Student: One loop of our target, thymidine kinase from Bacillota, displays a tryptophan, and a 64-residue minibinder is modelled against it.

The target sequence is: MAKLYFRYGTMNSGKSIEVLRVAHNYEEQGKKVLLFTPAVDYRDGVGTVASRIGMRKEGIVIDDQLDMVALAAKERPKCILIDEAQFLNKQQVLQLTEITDTLGIPVIAYGLRADFMAQLFEGSYHLLAWADKIEEIKTVCWYCDRKATMNMRLEDGRPVFEGEQIQIGGNESYLPVCRKCYSSKKKQAHIL

The starting binder is: MTNTETLSELKRQAQATPFSAGELNEFVETFQEGLGMPEDEQGPVVEAARQFLARARARIRAAQ

Here is the predicted structure of the unmutated complex.
């Protein structure tokens, strides 16, 4: 039975190489895969997923007009991959459930769970409710080498815990951290 | 040294390097990609991490 997977990681978790490895494994066996990426500001209709070691794959940009169910029925891939799935809306997540249930095509949605303020993204919220399997992409805490579960945003080298969920440009960086280190840094920021 | 041990050493060096935000994001993602791979496949990630550190250090020296 085809399933909807939500595989989540932290920012800078190496999620892209996981996506590309799954696509490669299917294609190496002659199995067709479709890769989708939600539009943030895509005007040419094409997005690329790339890893830091040079692997890459062209994706199909999801906008409000794209009917993923119809496209899946037409192309008949063996698997569908979604990158940046935290940016999906509810109706798009429901399309993914229809693909698995009606077309029998497995769907693997990759993305973030929560932002740097520990607030869920919209797509993540709906995927946590609707996915058949919820799996964590394992990452290591920057400070203590325990499993990272939190996104910590730095601005000018300093941890920040308030601001916009999505920041356009600037001096932001992100560290995967465990909850203990996240909470410790947040407490220190309040004292200063 | 194994590739995993080399990645750990490069992480220690990175923690002592005053990266720009973009450099830190790139290094952290590269490092985490490597940790998700079998040890015998980590070679390209080790090389990428070395190159990022070398470029960041060169930039820092040029700005001094």
């Amino acid at each position: 039975m085809a399933k909807l997977y939500f595989r989540y990681g932290t920012m800078n978790s190496g999620k892209s190489i996981e996506v590309l490895r799954v696509a490669h494994n299917y294609e190496e066996q002659g199995k067709k895969v479709l890769l989708f990426t939600p539009a943030v500001d895509y005007r040419d209709g094409v997005g690329t997923v790339a890893s830091r070691i040079g692997m890459r794959k062209e994706g199909i940009v999801i906008d409000d007009q794209l009917d993923m169910v119809a496209l899946a029925a037409k192309e008949r891939p063996k698997c569908i991959l979604i990158d940046e799935a935290q940016f999906l809306n509810k109706q798009q997540v429901l399309q993914l459930t229809e693909i698995t249930d009606t077309l029998g095509i497995p769907v693997i949605a990759y993305g973030l769970r929560a932002d740097f303020m520990a607030q869920l993204f919209e797509g993540s919220y709906h995927l946590l409710a609707w996915a058949d399997k919820i799996e964590e992409i394992k990452t290591v805490c920057w400070y203590c080498d325990r499993k990272a579960t939190m996104n910590m945003r730095l601005e000018d080298g300093r941890p920040v815990f308030e601001g916009e969920q999505i920041q356009i440009g600037g001096n932001e960086s992100y560290l995967p951290v465990c909850r203990k280190c996240y909470s410790s840094k947040k407490k220190q920021a309040h004292i200063l | 040294m194994t590739n995993t041990e080399t990645l750990s050493e490069l992480k220690r060096q990175a923690q002592a390097t005053p990266f720009s935000a973009g450099e830190l994001n790139e290094f952290v993602e590269t490092f985490q990609e490597g940790l998700g791979m079998p040890e015998d496949e980590q070679g390209p990630v080790v090389e990428a991490a070395r190159q990022f550190l070398a470029r960041a250090r060169a930039r820092i020296r040029a700005a001094q």

What surrounds that tryptophan?

Tutor: Target W142 meets K11 and Q15 from the binder's first helix, and L24, F27 and V28 from its second. Binder E26, E29, T30 and E33 gather around another target loop residue, R52. All structures and binding effects here are computed, and would need confirming by experiment.

Student: If Q15F+V28S were made, would you call the result a stronger or weaker binder?

Tutor: Weaker, by prediction. In the first helix, F15 lies against target W142 and Y143 but gives up glutamine's hydrogen bond to the W142 backbone. In the second, S28 still touches W142 but loses valine's packing with target N12 and P176. Either loss could matter, and we keep the starting design.

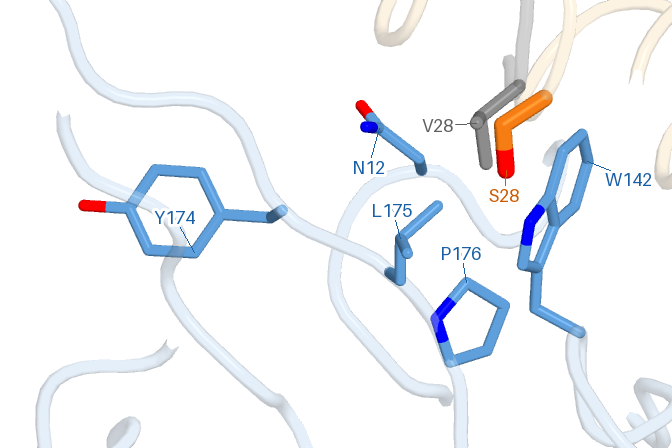
V28S is shown with target N12, W142, Y174, L175 and P176, with the old side chain gray, the new one orange and target residues blue. Throughout, dashed lines are the polar contacts of just the one model drawn; the text goes by what most predictions agree on, which may be fewer bonds.

Student: How does V45Y change affinity for the target?

Tutor: It is predicted to raise it. This third-helix position rests against target I53 with either side chain, and the larger ring may cover that hydrophobic residue better. Binder M37 also gains contact with target R21. This mutant becomes the best design so far.

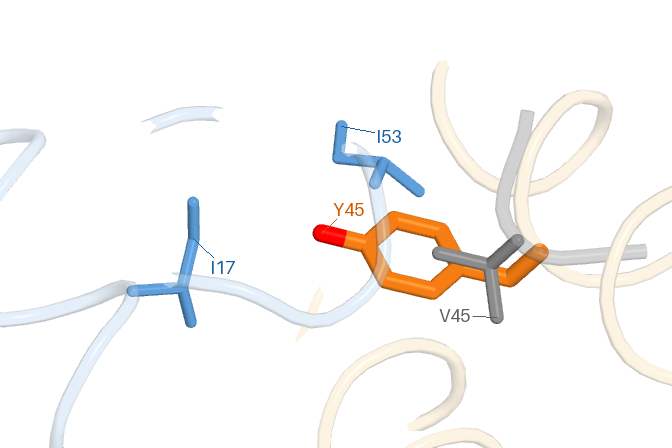
V45Y is shown with target I17 and I53.

Student: What verdict would you give adding F19L+F52V?

Tutor: Favourable; predicted binding goes up, and both are carried forward. Position 19 is in a loop and 52 in the third helix. Neither keeps up contact with the target before or after, so the contacts don't explain the gain.

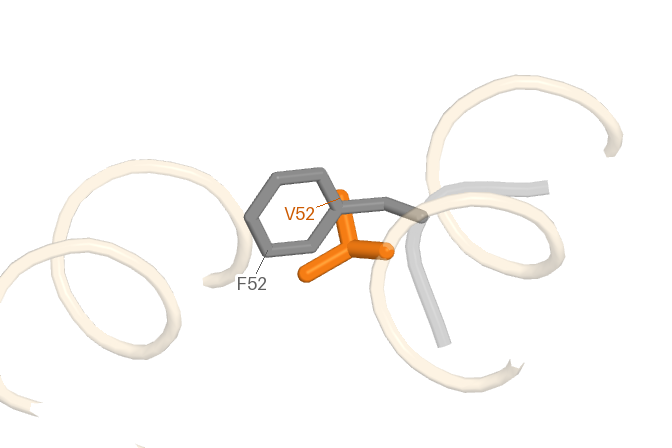
F52V is shown, with no target residue near enough to draw.

Student: Is G36A tolerated without loss of affinity?

Tutor: Yes, with predicted affinity about unchanged. Glycine at this second-helix position has no lasting target contact, and alanine's methyl group only grazes target R21. The best design so far keeps its glycine.

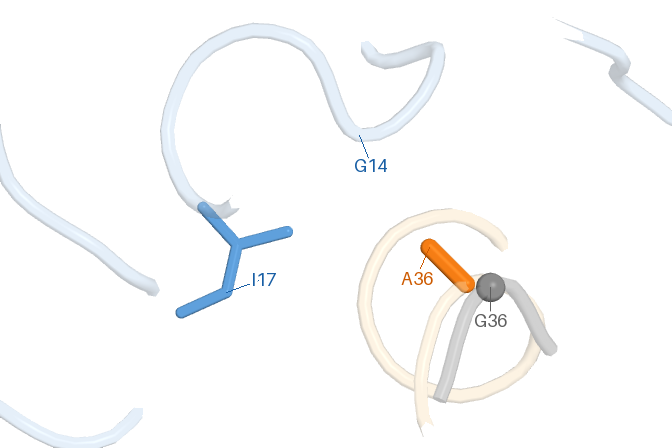
G36A is shown with target G14 and I17.

Student: Would M37D make a stronger or weaker binder?

Tutor: Weaker, in the model. Methionine in this binder loop lies against target R21, whereas aspartate forms a salt bridge with it. Pairing charges sounds attractive, but an exposed salt bridge competes with water and may not repay the lost packing. M37 stays.

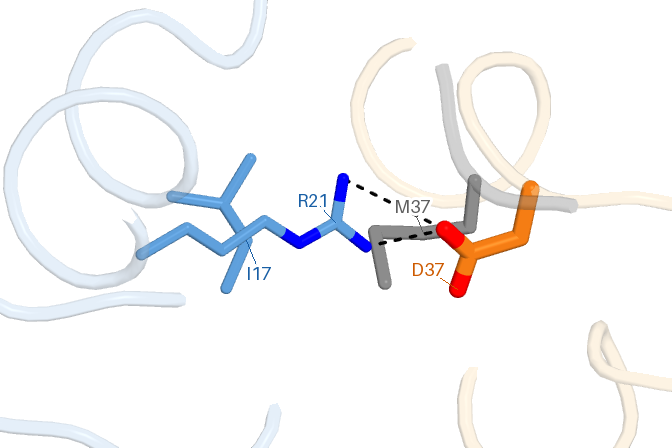
M37D is shown with target I17 and R21.

Student: What does Q32Y+G36A do to affinity?

Tutor: It probably raises it, according to the prediction. In the second helix, Q32 contacts target S13, T139 and P176 and hydrogen-bonds to the V140 backbone. Tyrosine keeps all that except S13, adds packing against target N12, V140 and W142, and hydrogen-bonds to the W142 backbone too. A36 merely brushes target G14.

Neighbours also shift: binder V28 gains target L175 and binder M37 gains target I17, while binder L24 leaves target S173 and L175. Since G36A alone is neutral, I infer that tyrosine, offering both a broad ring and a hydroxyl, drives the gain. Both substitutions join the best design so far.

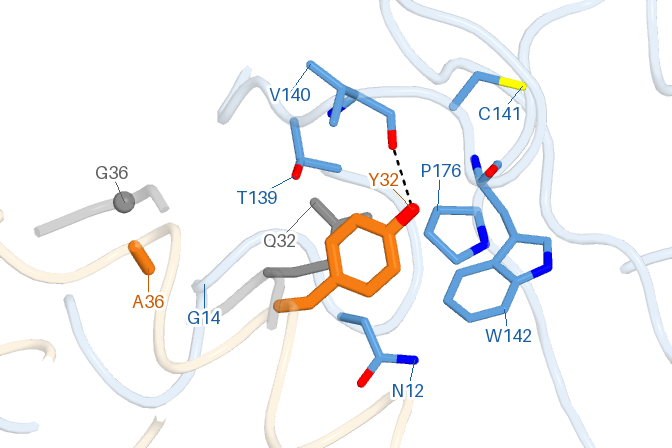
Q32Y+G36A is shown with target N12, G14, T139, V140, W142 and P176.

Student: What is your verdict on T30I+Y32H?

Tutor: Unfavourable; computed binding goes down. In the second helix, I30 replaces threonine's hydrogen bond to target R52 with packing. H32 holds on to target T139 and the V140 backbone and picks up S13, but loses N12, W142 and P176. The smaller ring may lack the reach, though this pair alone cannot assign the blame. Neither is kept.

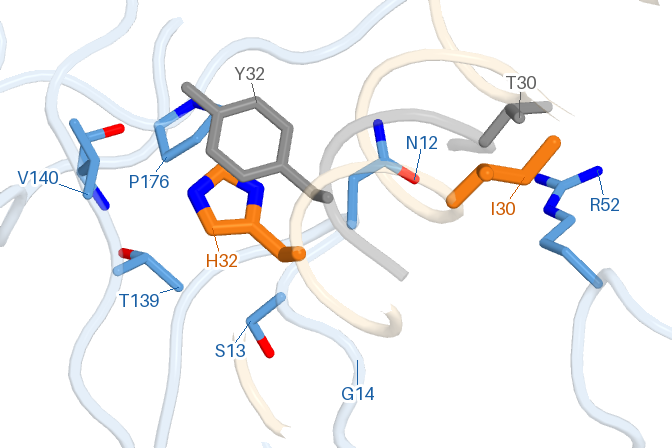
T30I+Y32H is shown with target N12, S13, R52, T139, V140 and P176.

Student: Can the binder take A21Q+M37V without losing affinity?

Tutor: Yes, expected affinity is about the same. Second-helix A21 only skims target N171 and S173, while glutamine lies against N171 and E172 and hydrogen-bonds to the N171 backbone. Meanwhile, V37 trades methionine's packing with target I17 and R21 for a faint touch on I17. A gain and a loss may cancel, or both may be small. We carry neither forward.

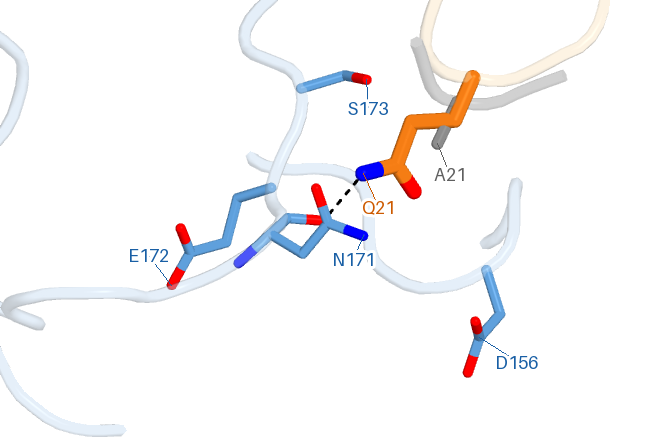
A21Q is shown with target D156, N171, E172 and S173.

Student: With L24V+F27S, would you expect a stronger or weaker binder?

Tutor: Far weaker, the prediction says. L24 and F27 both press against target W142 from the second helix. Valine leaves it and only just reaches target S173 and L175, while serine makes no consistent contact. Stripping hydrophobic cover from the tryptophan is a plausible cause, though the two effects aren't separated. L24 and F27 remain.

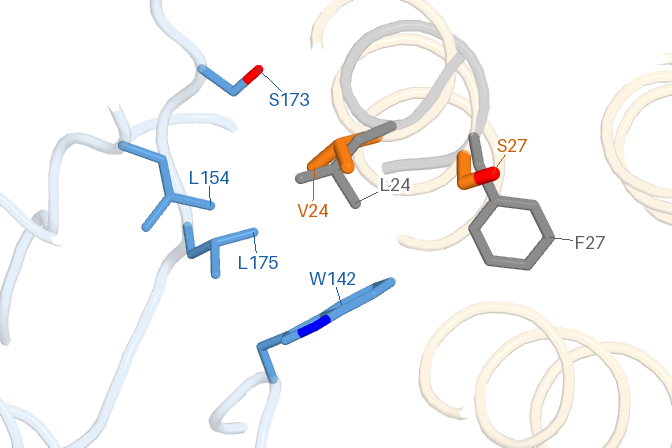
L24V+F27S is shown with target W142, L154, S173 and L175.

Student: How does G22D+Y32N change affinity?

Tutor: It is expected to lower it, so neither is adopted. Position 22, in the second helix, has no stable target contact either way. N32 hydrogen-bonds to the backbone of target N12 and touches S13, but abandons T139, V140, W142 and P176. Binder T30 also loses its hydrogen bond to target R52. I suspect the short asparagine, without ruling out the added charge.

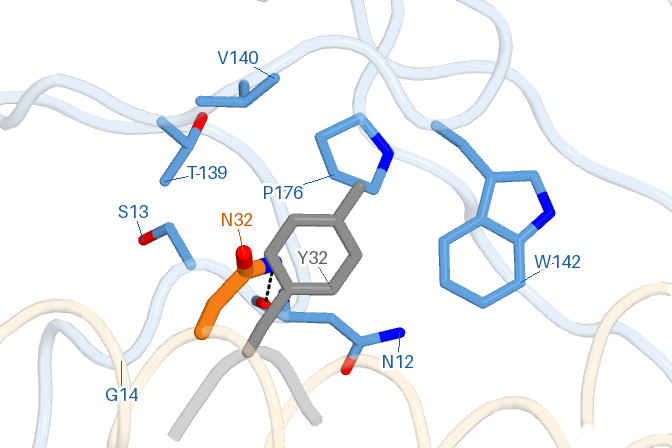
Y32N is shown with target N12, S13, T139, V140, W142 and P176.

Student: How would you judge L24F+E26D for binding?

Tutor: Neutral; modelled binding is flat. F24 retains leucine's contact with target W142 and adds L154, S173 and L175. Along the same helix, D26 preserves glutamate's salt bridge with target R52. Each conserves its side chain's character, and the extra contacts bring no evident net benefit. The best design so far stands.

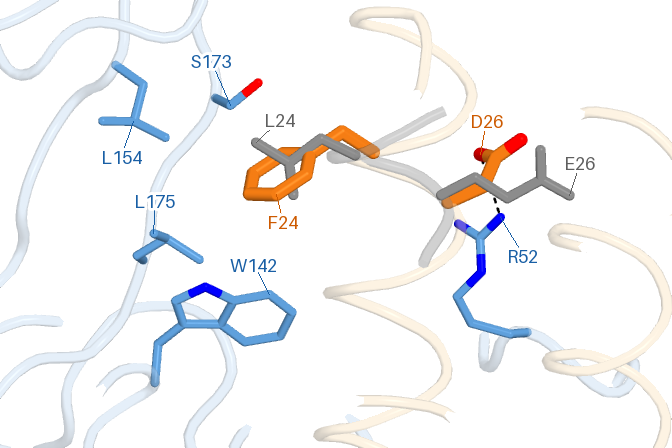
L24F+E26D is shown with target R52, W142, L154, S173 and L175.

Student: Is T30I tolerated on its own?

Tutor: Yes, predicted affinity holds level, and the design keeps T30. Isoleucine again swaps the hydrogen bond to target R52 for packing, so that bond seems replaceable. This points to histidine as the source of the loss in T30I+Y32H.

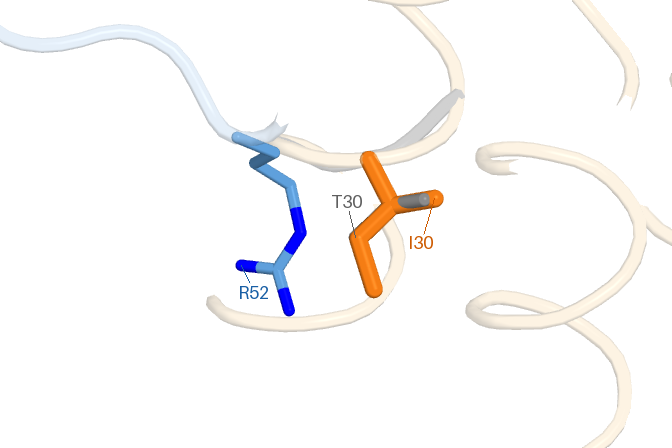
T30I is shown with target R52.

Student: And would T30I+Y32Q bind more strongly or more weakly?

Tutor: More weakly, as computed. I30 rests against target R52 as before. The restored glutamine contacts target N12, S13, T139 and P176 and bonds to the V140 backbone, but lacks tyrosine's packing against V140 and W142 and its bond to the W142 backbone. With T30I neutral alone, those losses are the likely explanation. Y32 stays.

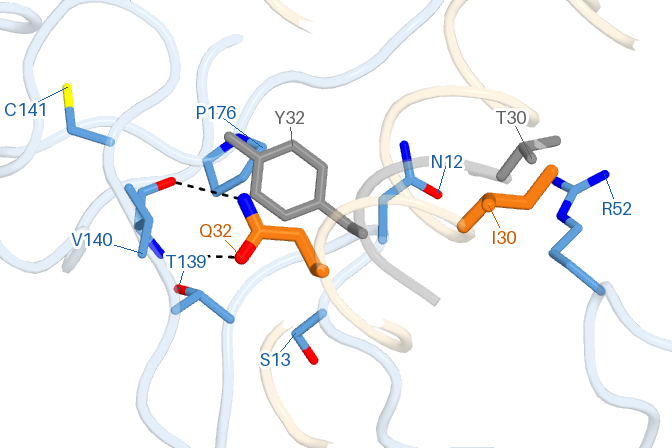
T30I+Y32Q is shown with target N12, S13, R52, T139, V140 and P176.

Student: How does K11R affect affinity?

Tutor: It probably leaves it unchanged, going by the model. Both long, positive side chains reach from the first helix to lie against target W142, and the backbone hydrogen bond simply moves from W142 to its neighbour C141. We retain K11.

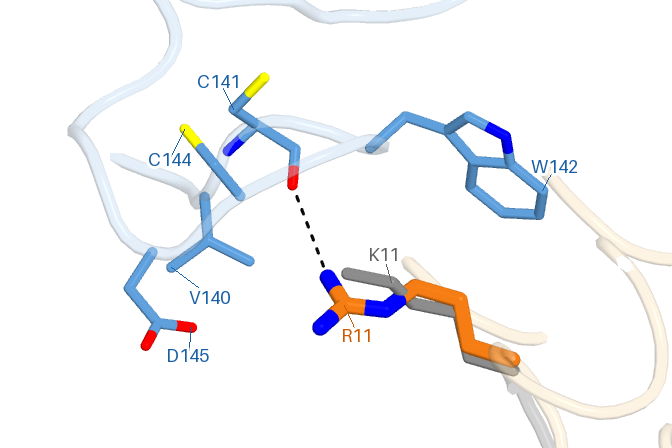
K11R is shown with target V140, C141, W142, C144 and D145.

Student: What verdict would you give K11E+Y32E?

Tutor: Very unfavourable; predicted binding falls sharply. K11 and Y32 both touch target W142 and bond to its backbone, but the mutant cannot be placed reliably on the target, so its contacts are unknown. Losing the ring and bringing negative charges near backbone carbonyls could both hurt, though that is conjecture. Neither is kept.

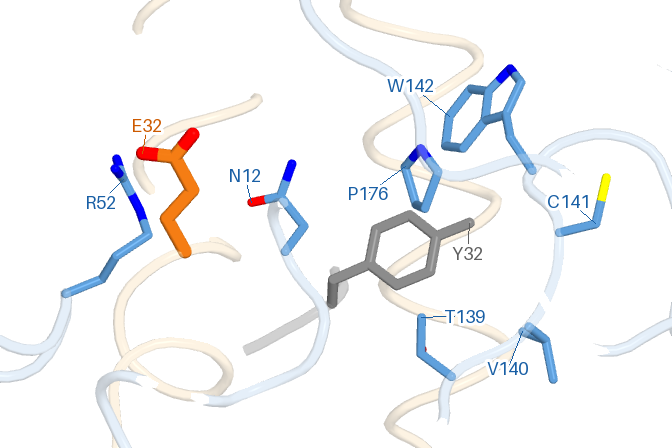
Y32E, with the mutant laid onto the earlier design's pose, is shown with target N12, T139, V140, W142 and P176.

Student: Which design ranks highest overall?

Tutor: The one carrying F19L+Q32Y+G36A+V45Y+F52V. It is predicted to bind far better than the start, with a confidently modelled interface.

Its sequence is: MTNTETLSELKRQAQATPLSAGELNEFVETFYEGLAMPEDEQGPYVEAARQVLARARARIRAAQ

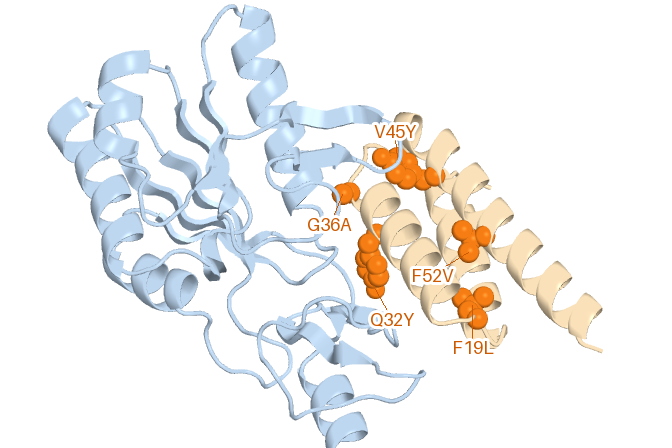
The whole final complex is shown with the target pale blue, the binder pale orange and side chains that differ from the start as orange spheres.

Student: So what does this target want from a binder?

Tutor: The predictions favour enclosing target W142 while hydrogen-bonding to the backbone of its loop. Tyrosine at binder position 32 does both. Around it sit hydrophobic L24, F27 and V28, the hydrogen-bonding Q15, and lysine or arginine at 11, although the evidence for 15, 24, 27 and 28 comes from paired substitutions.

Target R52 is met by acidic binder residues at 26, 29 and 33, with threonine or isoleucine acceptable at 30, and binder N25 bonds to target E172 and S173. The roles of 25, 29 and 33 rest on modelled contacts alone. The predictions also favour tyrosine at 45 against target I53, methionine at 37 against target I17 and R21, and, for unclear reasons, binder L19 with V52.

They argue against shrinking 24 and 27 together, exchanging Y32 for smaller polar residues, placing glutamates at both 11 and 32, and giving up the packing of M37 for an aspartate salt bridge.